Shaping a minibinder for a MaoC domain dehydratase

The target, a MaoC domain protein dehydratase from Planctomycetia: MGRKRMVATLGYEELEPGDEWESPGRTITEADVVQFAGVSGDFNPLHLDHDFARAGAFGRPVAHGLLGLAVASGLAAHAPKVATQAFLAIESWRFVKPIPFGQTVRLLNRVQEVQPQARGRRARVVWSRRLVGPDGELFQEGMVATLVASCASLTASGSEGRDSDKS

The starting binder, 64 residues long: MKIKIKGIYLEVKDGKVTVRDKDGKEMTADFEDSDKLFDALNVDEKEKKFFGQLLQSLYIYENQ

This is the structural model for those sequences.
């Protein structure tokens, strides 16, 4: 029984339709919104001009819809880790409710489908994802597809460069 | 933190761990006694190491 305290990264064989988990929470802040505006070039006053936003349809400044999707993708990388090789597609995504500044969100991540490819070396995995608040309030949802490595691929690549009794 | 994988539910909250097996039987213990939960519940012997490692990772993450 080694001294490892980390779960091995999940290969696609360890995923079944209906498997699901909840990410840690992440609070979306004005700083996040300002940084996303800078990276994306989207300086719409709905996100950045508090007087404009307060007078608008939402009554307050709100995060970019695409920032919410980006945060959901980042939350999907938390425990458990999945051997994601590529982000293949956004099959659908809906922006149900705007995310105000200071809102904590978390990701509900569910395996919808697993399709092995390449003689079983990897699989296309379809995920059902919902970005929710602490009380279950739905902000965004959709279906995305990723490419996930086989457990065998992880064992072959991960067995080298690691001491047998340490991680 | 909450995970449901391979029909097994795991939760870590406030220094406690909860496990629910495929039959729906659920037990809670302090983390130090979590191996006893897997022994008392319907969890395949081959998968106990996997779930134990997963639970430990959730515990570390939750209590950092």
């Amino acid at each position: 029984m080694g001294r490892k305290r980390m779960v091995a990264t999940l290969g696609y064989e360890e995923l079944e339709p209906g498997d699901e988990w909840e990410s840690p929470g992440r609070t979306i802040t004005e700083a996040d919104v300002v940084q996303f505006a800078g990276v994306s070039g989207d300086f719409n006053p709905l996100h950045l001009d508090h007087d404009f936003a307060r007078a608008g349809a939402f009554g307050r400044p709100v995060a970019h819809g695409l920032l919410g999707l980006a945060v959901a993708s980042g939350l999907a990388a938390h425990a458990p880790k999945v051997a994601t090789q590529a982000f293949l597609a956004i099959e659908s995504w809906r922006f149900v409710k705007p995310i105000p500044f200071g809102q904590t969100v978390r990701l509900l991540n569910r395996v919808q489908e697993v399709q092995p490819q390449a003689r079983g070396r990897r699989a296309r995995v379809v995920w059902s994802r919902r970005l929710v608040g602490p009380d279950g309030e739905l902000f965004q949802e959709g279906m995305v597809a990723t490419l996930v490595a086989s457990c065998a691929s992880l064992t072959a690549s991960g067995s080298e460069g690691r001491d047998s009794d340490k991680s | 933190m909450k995970i449901k994988i391979k029909g097994i539910y795991l939760e870590v909250k406030d220094g406690k761990v909860t496990v629910r097996d495929k039959d729906g039987k659920e037990m809670t213990a302090d983390f130090e006694d979590s191996d006893k939960l897997f022994d008392a519940l319907n969890v395949d012997e081959k998968e106990k190491k996997f779930f134990g490692q997963l639970l430990q990772s959730l515990y570390i993450y939750e209590n950092q």

The site centres on an exposed target strand, Gly18 to Glu22, which pairs with the binder's first strand. The binder's second helix lies against target residues near the N terminus, including Arg5, Val7 and Leu10, and reaches Pro24, His78 and Pro80. All structures here are modelled, and every binding effect is predicted from them rather than measured. Each mutant is built on the running best, initially the starting binder, and compared with it.

What happens with threonine in place of Gly7 and asparagine in place of Phe50? The glycine only grazes target Asp19, while the phenylalanine rests on target Leu10 and Glu14. This mutant underperforms in silico. No reliable binding arrangement emerges, and either mutation could be responsible.

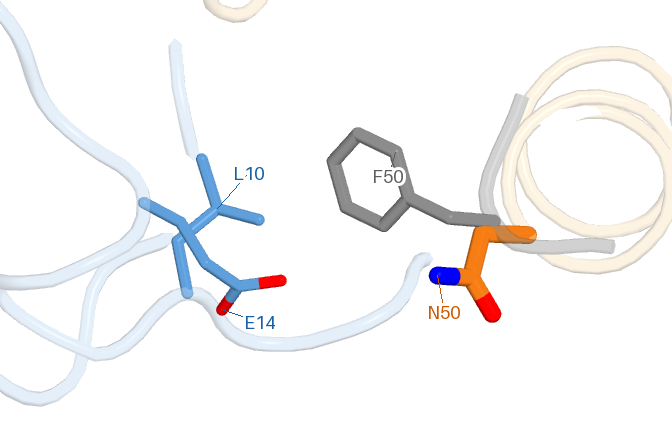
Asparagine in place of Phe50, with the old side chain gray, the new one orange, and target Leu10 and Glu14 blue. In every panel, a dashed line is a polar contact in that particular model; some don't hold up in repeat predictions, and the text doesn't count them.

What about tryptophan in place of Lys2? The lysine pairs with target Glu22 through its backbone alone. In silico the mutant outperforms the start by a wide margin and becomes the running best. Trp2 keeps the pairing, lies across target Glu20, Trp21 and Glu22, and adds a hydrogen bond to Glu22. Its broad ring probably covers strand surface that lysine leaves exposed.

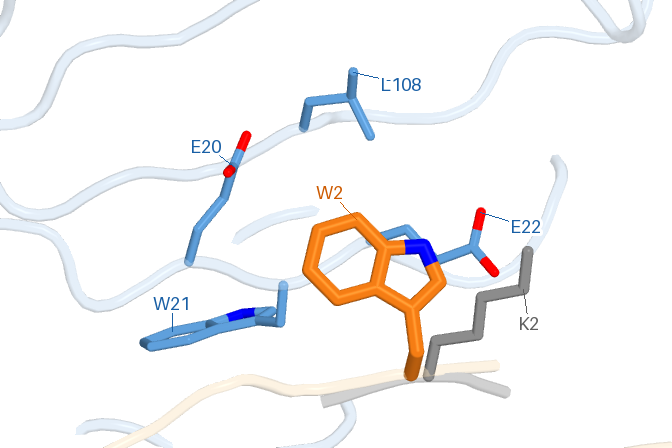
Tryptophan in place of Lys2, beside target Glu20, Trp21, Glu22 and Leu108.

How does tyrosine in place of Trp2 fare, together with glutamate in place of Lys6? Trp2 covers the target strand, while Lys6 touches target Glu14 and bonds through its backbone to Asp19. The pair underperforms in silico. Tyr2 touches the same residues but lacks the extra hydrogen bond. Glu6 forms a salt bridge with target Arg3, yet sits close to negatively charged Glu16. The lost bond, the repulsion or both may be the cost.

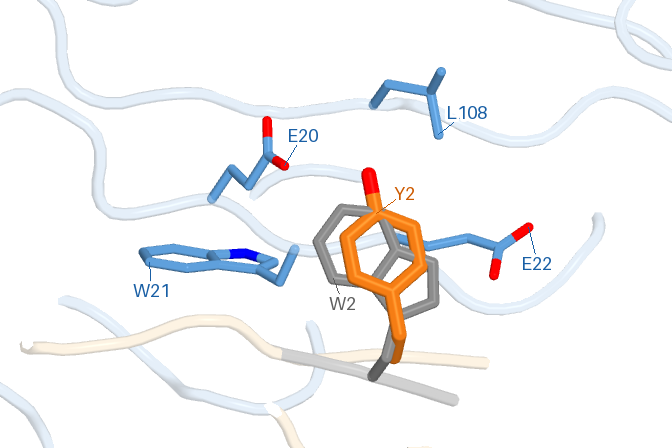
Tyrosine in place of Trp2, beside target Glu20, Trp21, Glu22 and Leu108.

What does glutamate in place of Lys4 do? The lysine's contact is a backbone hydrogen bond with target Glu20. The mutant underperforms badly in silico, and the model cannot place it with confidence. Reversing the charge beside target Asp19, Glu20 and Glu22 plausibly repels the binder.

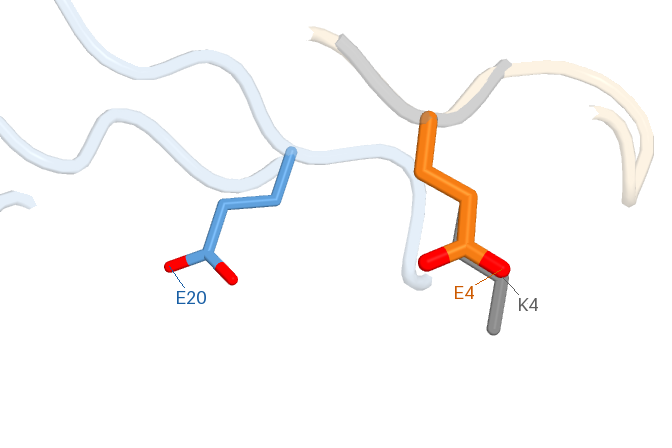
Glutamate in place of Lys4, beside target Glu20.

What comes of leucine in place of Lys6, the loop residue touching target Glu14 and Asp19? In silico, it underperforms the running best. Leu6 keeps the backbone bond to Asp19 and touches Glu14 and Glu16, while binder Ile5 shifts from target Trp21 to Leu10. An uncharged, greasy side chain probably suits this acidic patch less well.

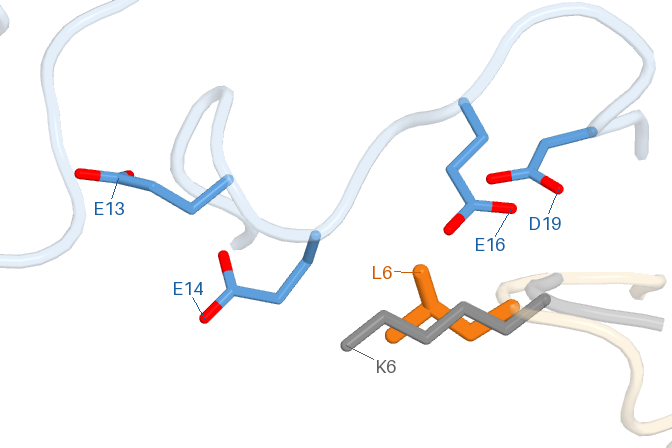
Leucine in place of Lys6, near target Glu13, Glu14, Glu16 and Asp19.

What follows from threonine in place of Ile5, arginine in place of Lys6 and isoleucine in place of Tyr61? On the target, Ile5 touches Asp19 and Trp21, Lys6 meets Glu14 and Asp19, and Tyr61 rests on Ala79. The trio outperforms in silico, and all three mutations carry forward. Thr5 hydrogen-bonds to Asp19, Arg6 makes a salt bridge with Glu16 and bonds to the backbone of Glu14, and Ile61 adds contact with Val7. Binder Trp2 also reaches target Leu108. A better polar match to the acidic patch may help, though no mutation can take the credit alone.

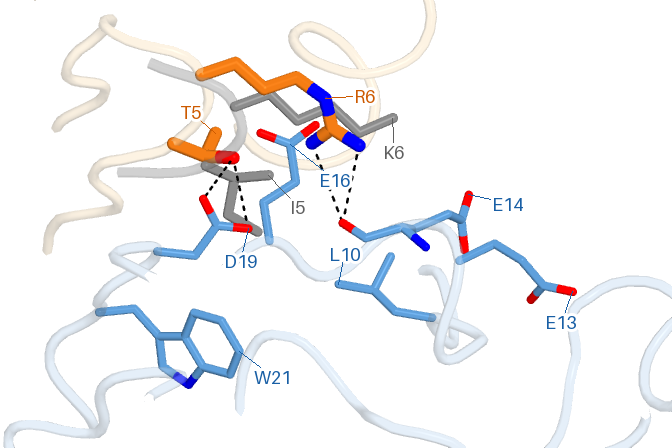
Arginine in place of Lys6 and threonine in place of Ile5, near target Glu14, Glu16, Asp19 and Trp21.

How does the binder respond to phenylalanine in place of Leu54? This helix leucine nestles against target Leu10 and Pro80. The result underperforms heavily in silico. The binder shifts, Phe54 merely brushes target Trp21, and binder Ser57 and Ile60 lose their packing against target Val7 and Met6, respectively. The ring seems too bulky for the space.

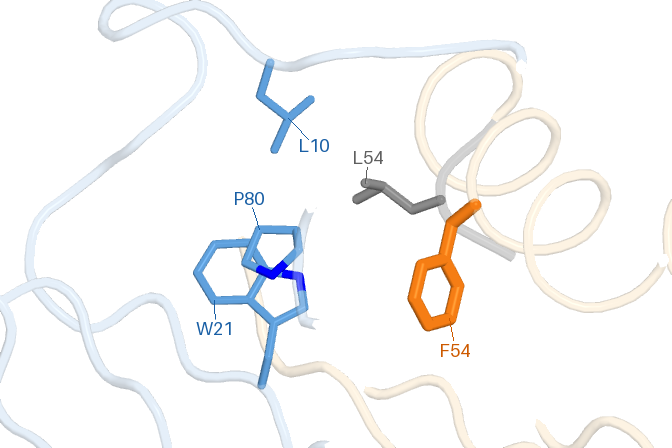
Phenylalanine in place of Leu54, near target Leu10, Trp21 and Pro80.

What about proline in place of Trp2, which spans target Glu20 to Glu22 and Leu108? This mutant underperforms by a large margin in silico, with no dependable placement. Proline lacks both the broad ring and a backbone NH, so it likely undermines packing and strand pairing together.

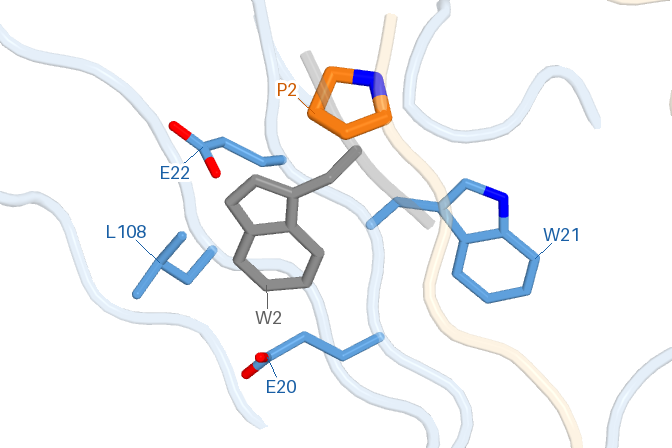
Proline in place of Trp2, beside target Glu20, Trp21, Glu22 and Leu108.

What happens with glutamine in place of Lys4 and valine in place of Ser57? Lys4 pairs with target Glu20, and Ser57 touches target Val7 and hydrogen-bonds to the backbone of Ala8. In silico the combination underperforms severely. The Glu20 pairing and Val7 contact survive, but valine cannot supply the bond to Ala8. Binder Trp2 also loses target Trp21, and binder Ile60 loses Met6. Both the missing charge and the missing hydroxyl may matter.

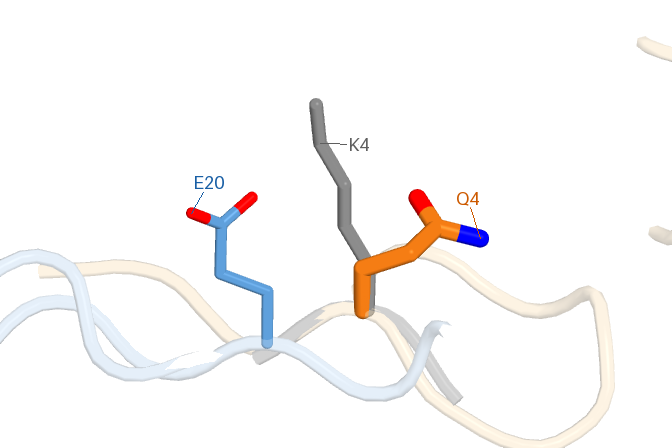
Glutamine in place of Lys4, beside target Glu20.

How do methionine in place of Ile3, glycine in place of Arg6 and arginine in place of Gln56 fare? On the target, Ile3 touches Trp21 and Pro80, Arg6 holds Glu14 and Glu16, and Gln56 leans on Arg5. Together they underperform in silico. Met3 keeps only Trp21, Gly6 hardly reaches the target, and Arg56 finds no lasting partner. Losing the salt bridge is one plausible cause among several.

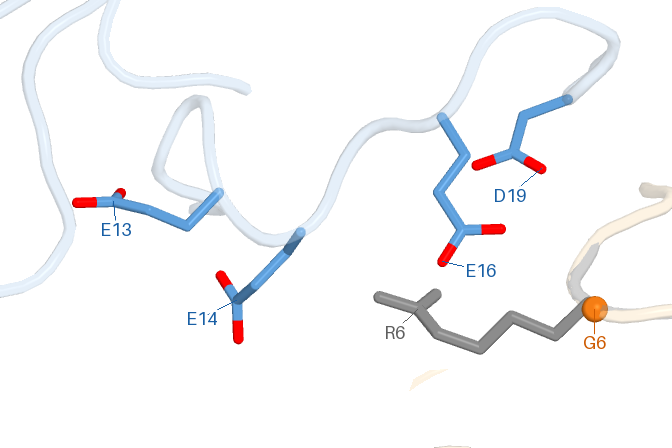
Glycine in place of Arg6, near target Glu13, Glu14, Glu16 and Asp19.

What does histidine in place of Thr5 bring? The threonine touches target Asp19 and hydrogen-bonds to it. The mutant underperforms in silico. His5 keeps both interactions, but binder Arg6 loses its bond to target Glu14, and binder Ile60 leaves target Val7. The larger ring may nudge these residues out of position.

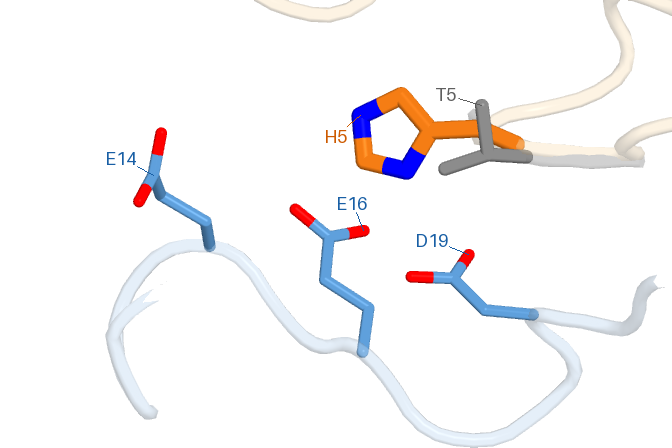
Histidine in place of Thr5, near target Glu14, Glu16 and Asp19.

What comes of histidine in place of Phe50 and tyrosine in place of Glu62? Phe50 rests on target Leu10 and Glu14, while Glu62 has no persistent contact. This pair outperforms in silico and becomes the running best. His50 keeps only Glu14, and Tyr62 likewise finds no stable partner. Binder Met1 gains a backbone bond to target Glu22, and binder Ile61 reaches target His78. A polar ring may suit Glu14, or shedding a negative charge may help, but the contacts do not settle it.

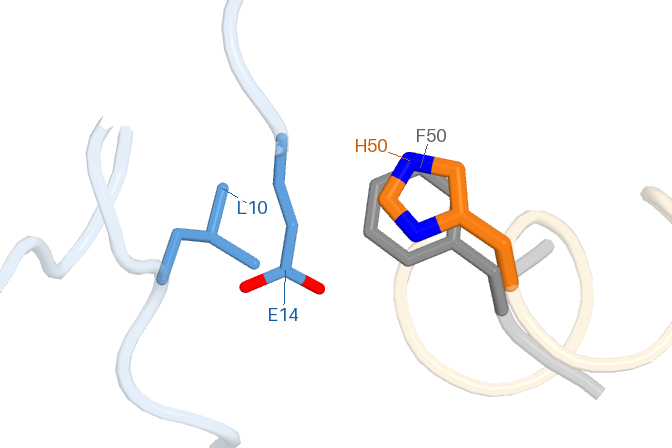
Histidine in place of Phe50, beside target Leu10 and Glu14.

What about histidine in place of Trp2, arginine in place of Thr5 and glutamate in place of Gln56? Trp2 covers the target strand, Thr5 bonds to target Asp19, and Gln56 just skims target Met6. The mutant underperforms sharply in silico, and its position on the target is uncertain. Losing the large ring is a reasonable suspect, though the other mutations may contribute.

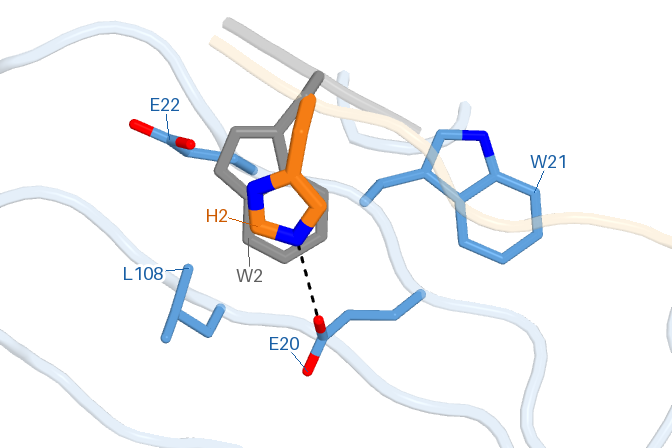
Histidine in place of Trp2, beside target Glu20, Trp21, Glu22 and Leu108.

What follows from tyrosine in place of Phe31 and leucine in place of Gln56? The old residues lightly brush target Arg5 and Met6, respectively. In silico, the pair underperforms by a long way. Tyr31 now rests on Arg5 and Leu56 stays marginal, while binder Ser57 loses its bond to target Ala8 and binder Ile61 leaves Val7. New contacts at the rim apparently fail to make up for those losses.

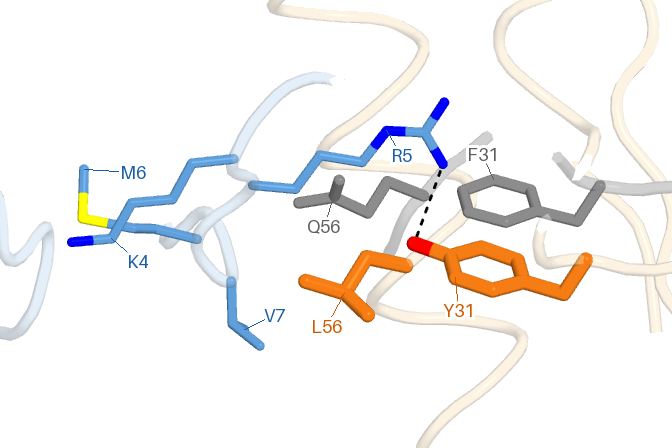
Leucine in place of Gln56 and tyrosine in place of Phe31, near target Lys4, Arg5, Met6 and Val7.

How does phenylalanine in place of Lys4 fare, alongside aspartate in place of Ser57? Lys4 pairs with target Glu20, and Ser57 engages target Val7 and Ala8. The mutant underperforms in silico. Both new residues keep those contacts, but binder Trp2 loses target Trp21 and binder Ile60 loses Met6. The more negative charge may be unwelcome on this acidic site.

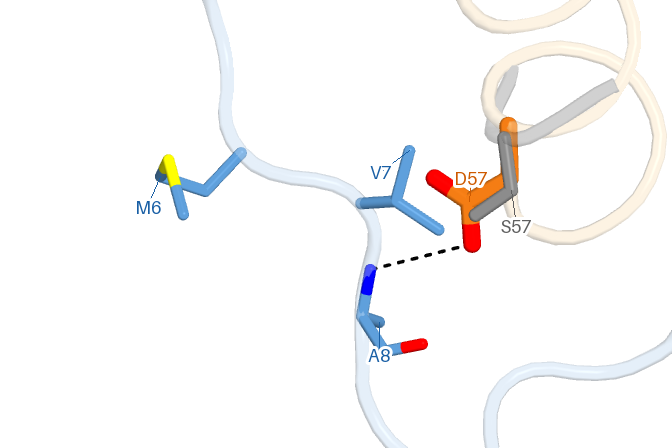
Aspartate in place of Ser57, beside target Met6, Val7 and Ala8.

What happens with tyrosine in place of both Lys4 and Arg6, plus phenylalanine in place of Ser57? On the target, these residues bond to Glu20, to Glu14 and Glu16, and to Ala8, respectively. The trio underperforms greatly in silico, and no trustworthy complex emerges. Removing positive charges and crowding the helix face could each contribute.

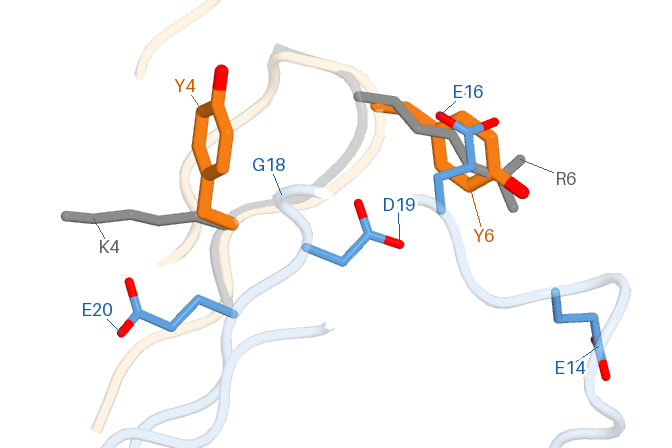
Tyrosine in place of Arg6 and Lys4, near target Glu14, Glu16, Gly18, Asp19 and Glu20.

The overall best carries Trp2, Thr5, Arg6, His50, Ile61 and Tyr62. It far outperforms the start in silico, and its interface is predicted with confidence.

Its sequence: MWIKTRGIYLEVKDGKVTVRDKDGKEMTADFEDSDKLFDALNVDEKEKKHFGQLLQSLYIIYNQ

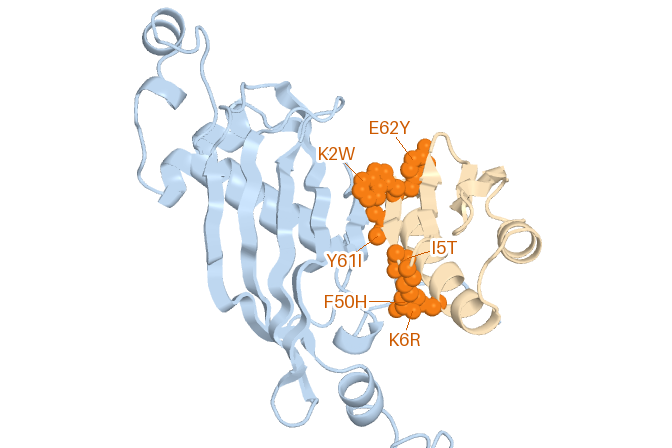
The final complex, with the target pale blue, the binder pale orange and side chains that differ from the start as orange spheres.

The predictions favor a binder strand that pairs with target Glu20 and Glu22, with tryptophan at position 2 spreading across them to Trp21 and Leu108. That is the clearest single gain. Isoleucine at 3 rests on target Trp21, while the acidic surroundings appear to want lysine at 4, a small hydrogen-bonding residue at 5 for Asp19, and arginine at 6 for Glu14 and Glu16.

On the binder helix, the predictions favor leucine at 54 against target Leu10, serine at 57 bonding to Ala8, and isoleucines at 60 and 61 around Val7. Histidine at 50 sits by Glu14, though its own contribution, like that of Tyr62, is not isolated. They argue against proline at 2, acidic or neutral replacements at 4 and 6, and bulky rings at 5 or 54.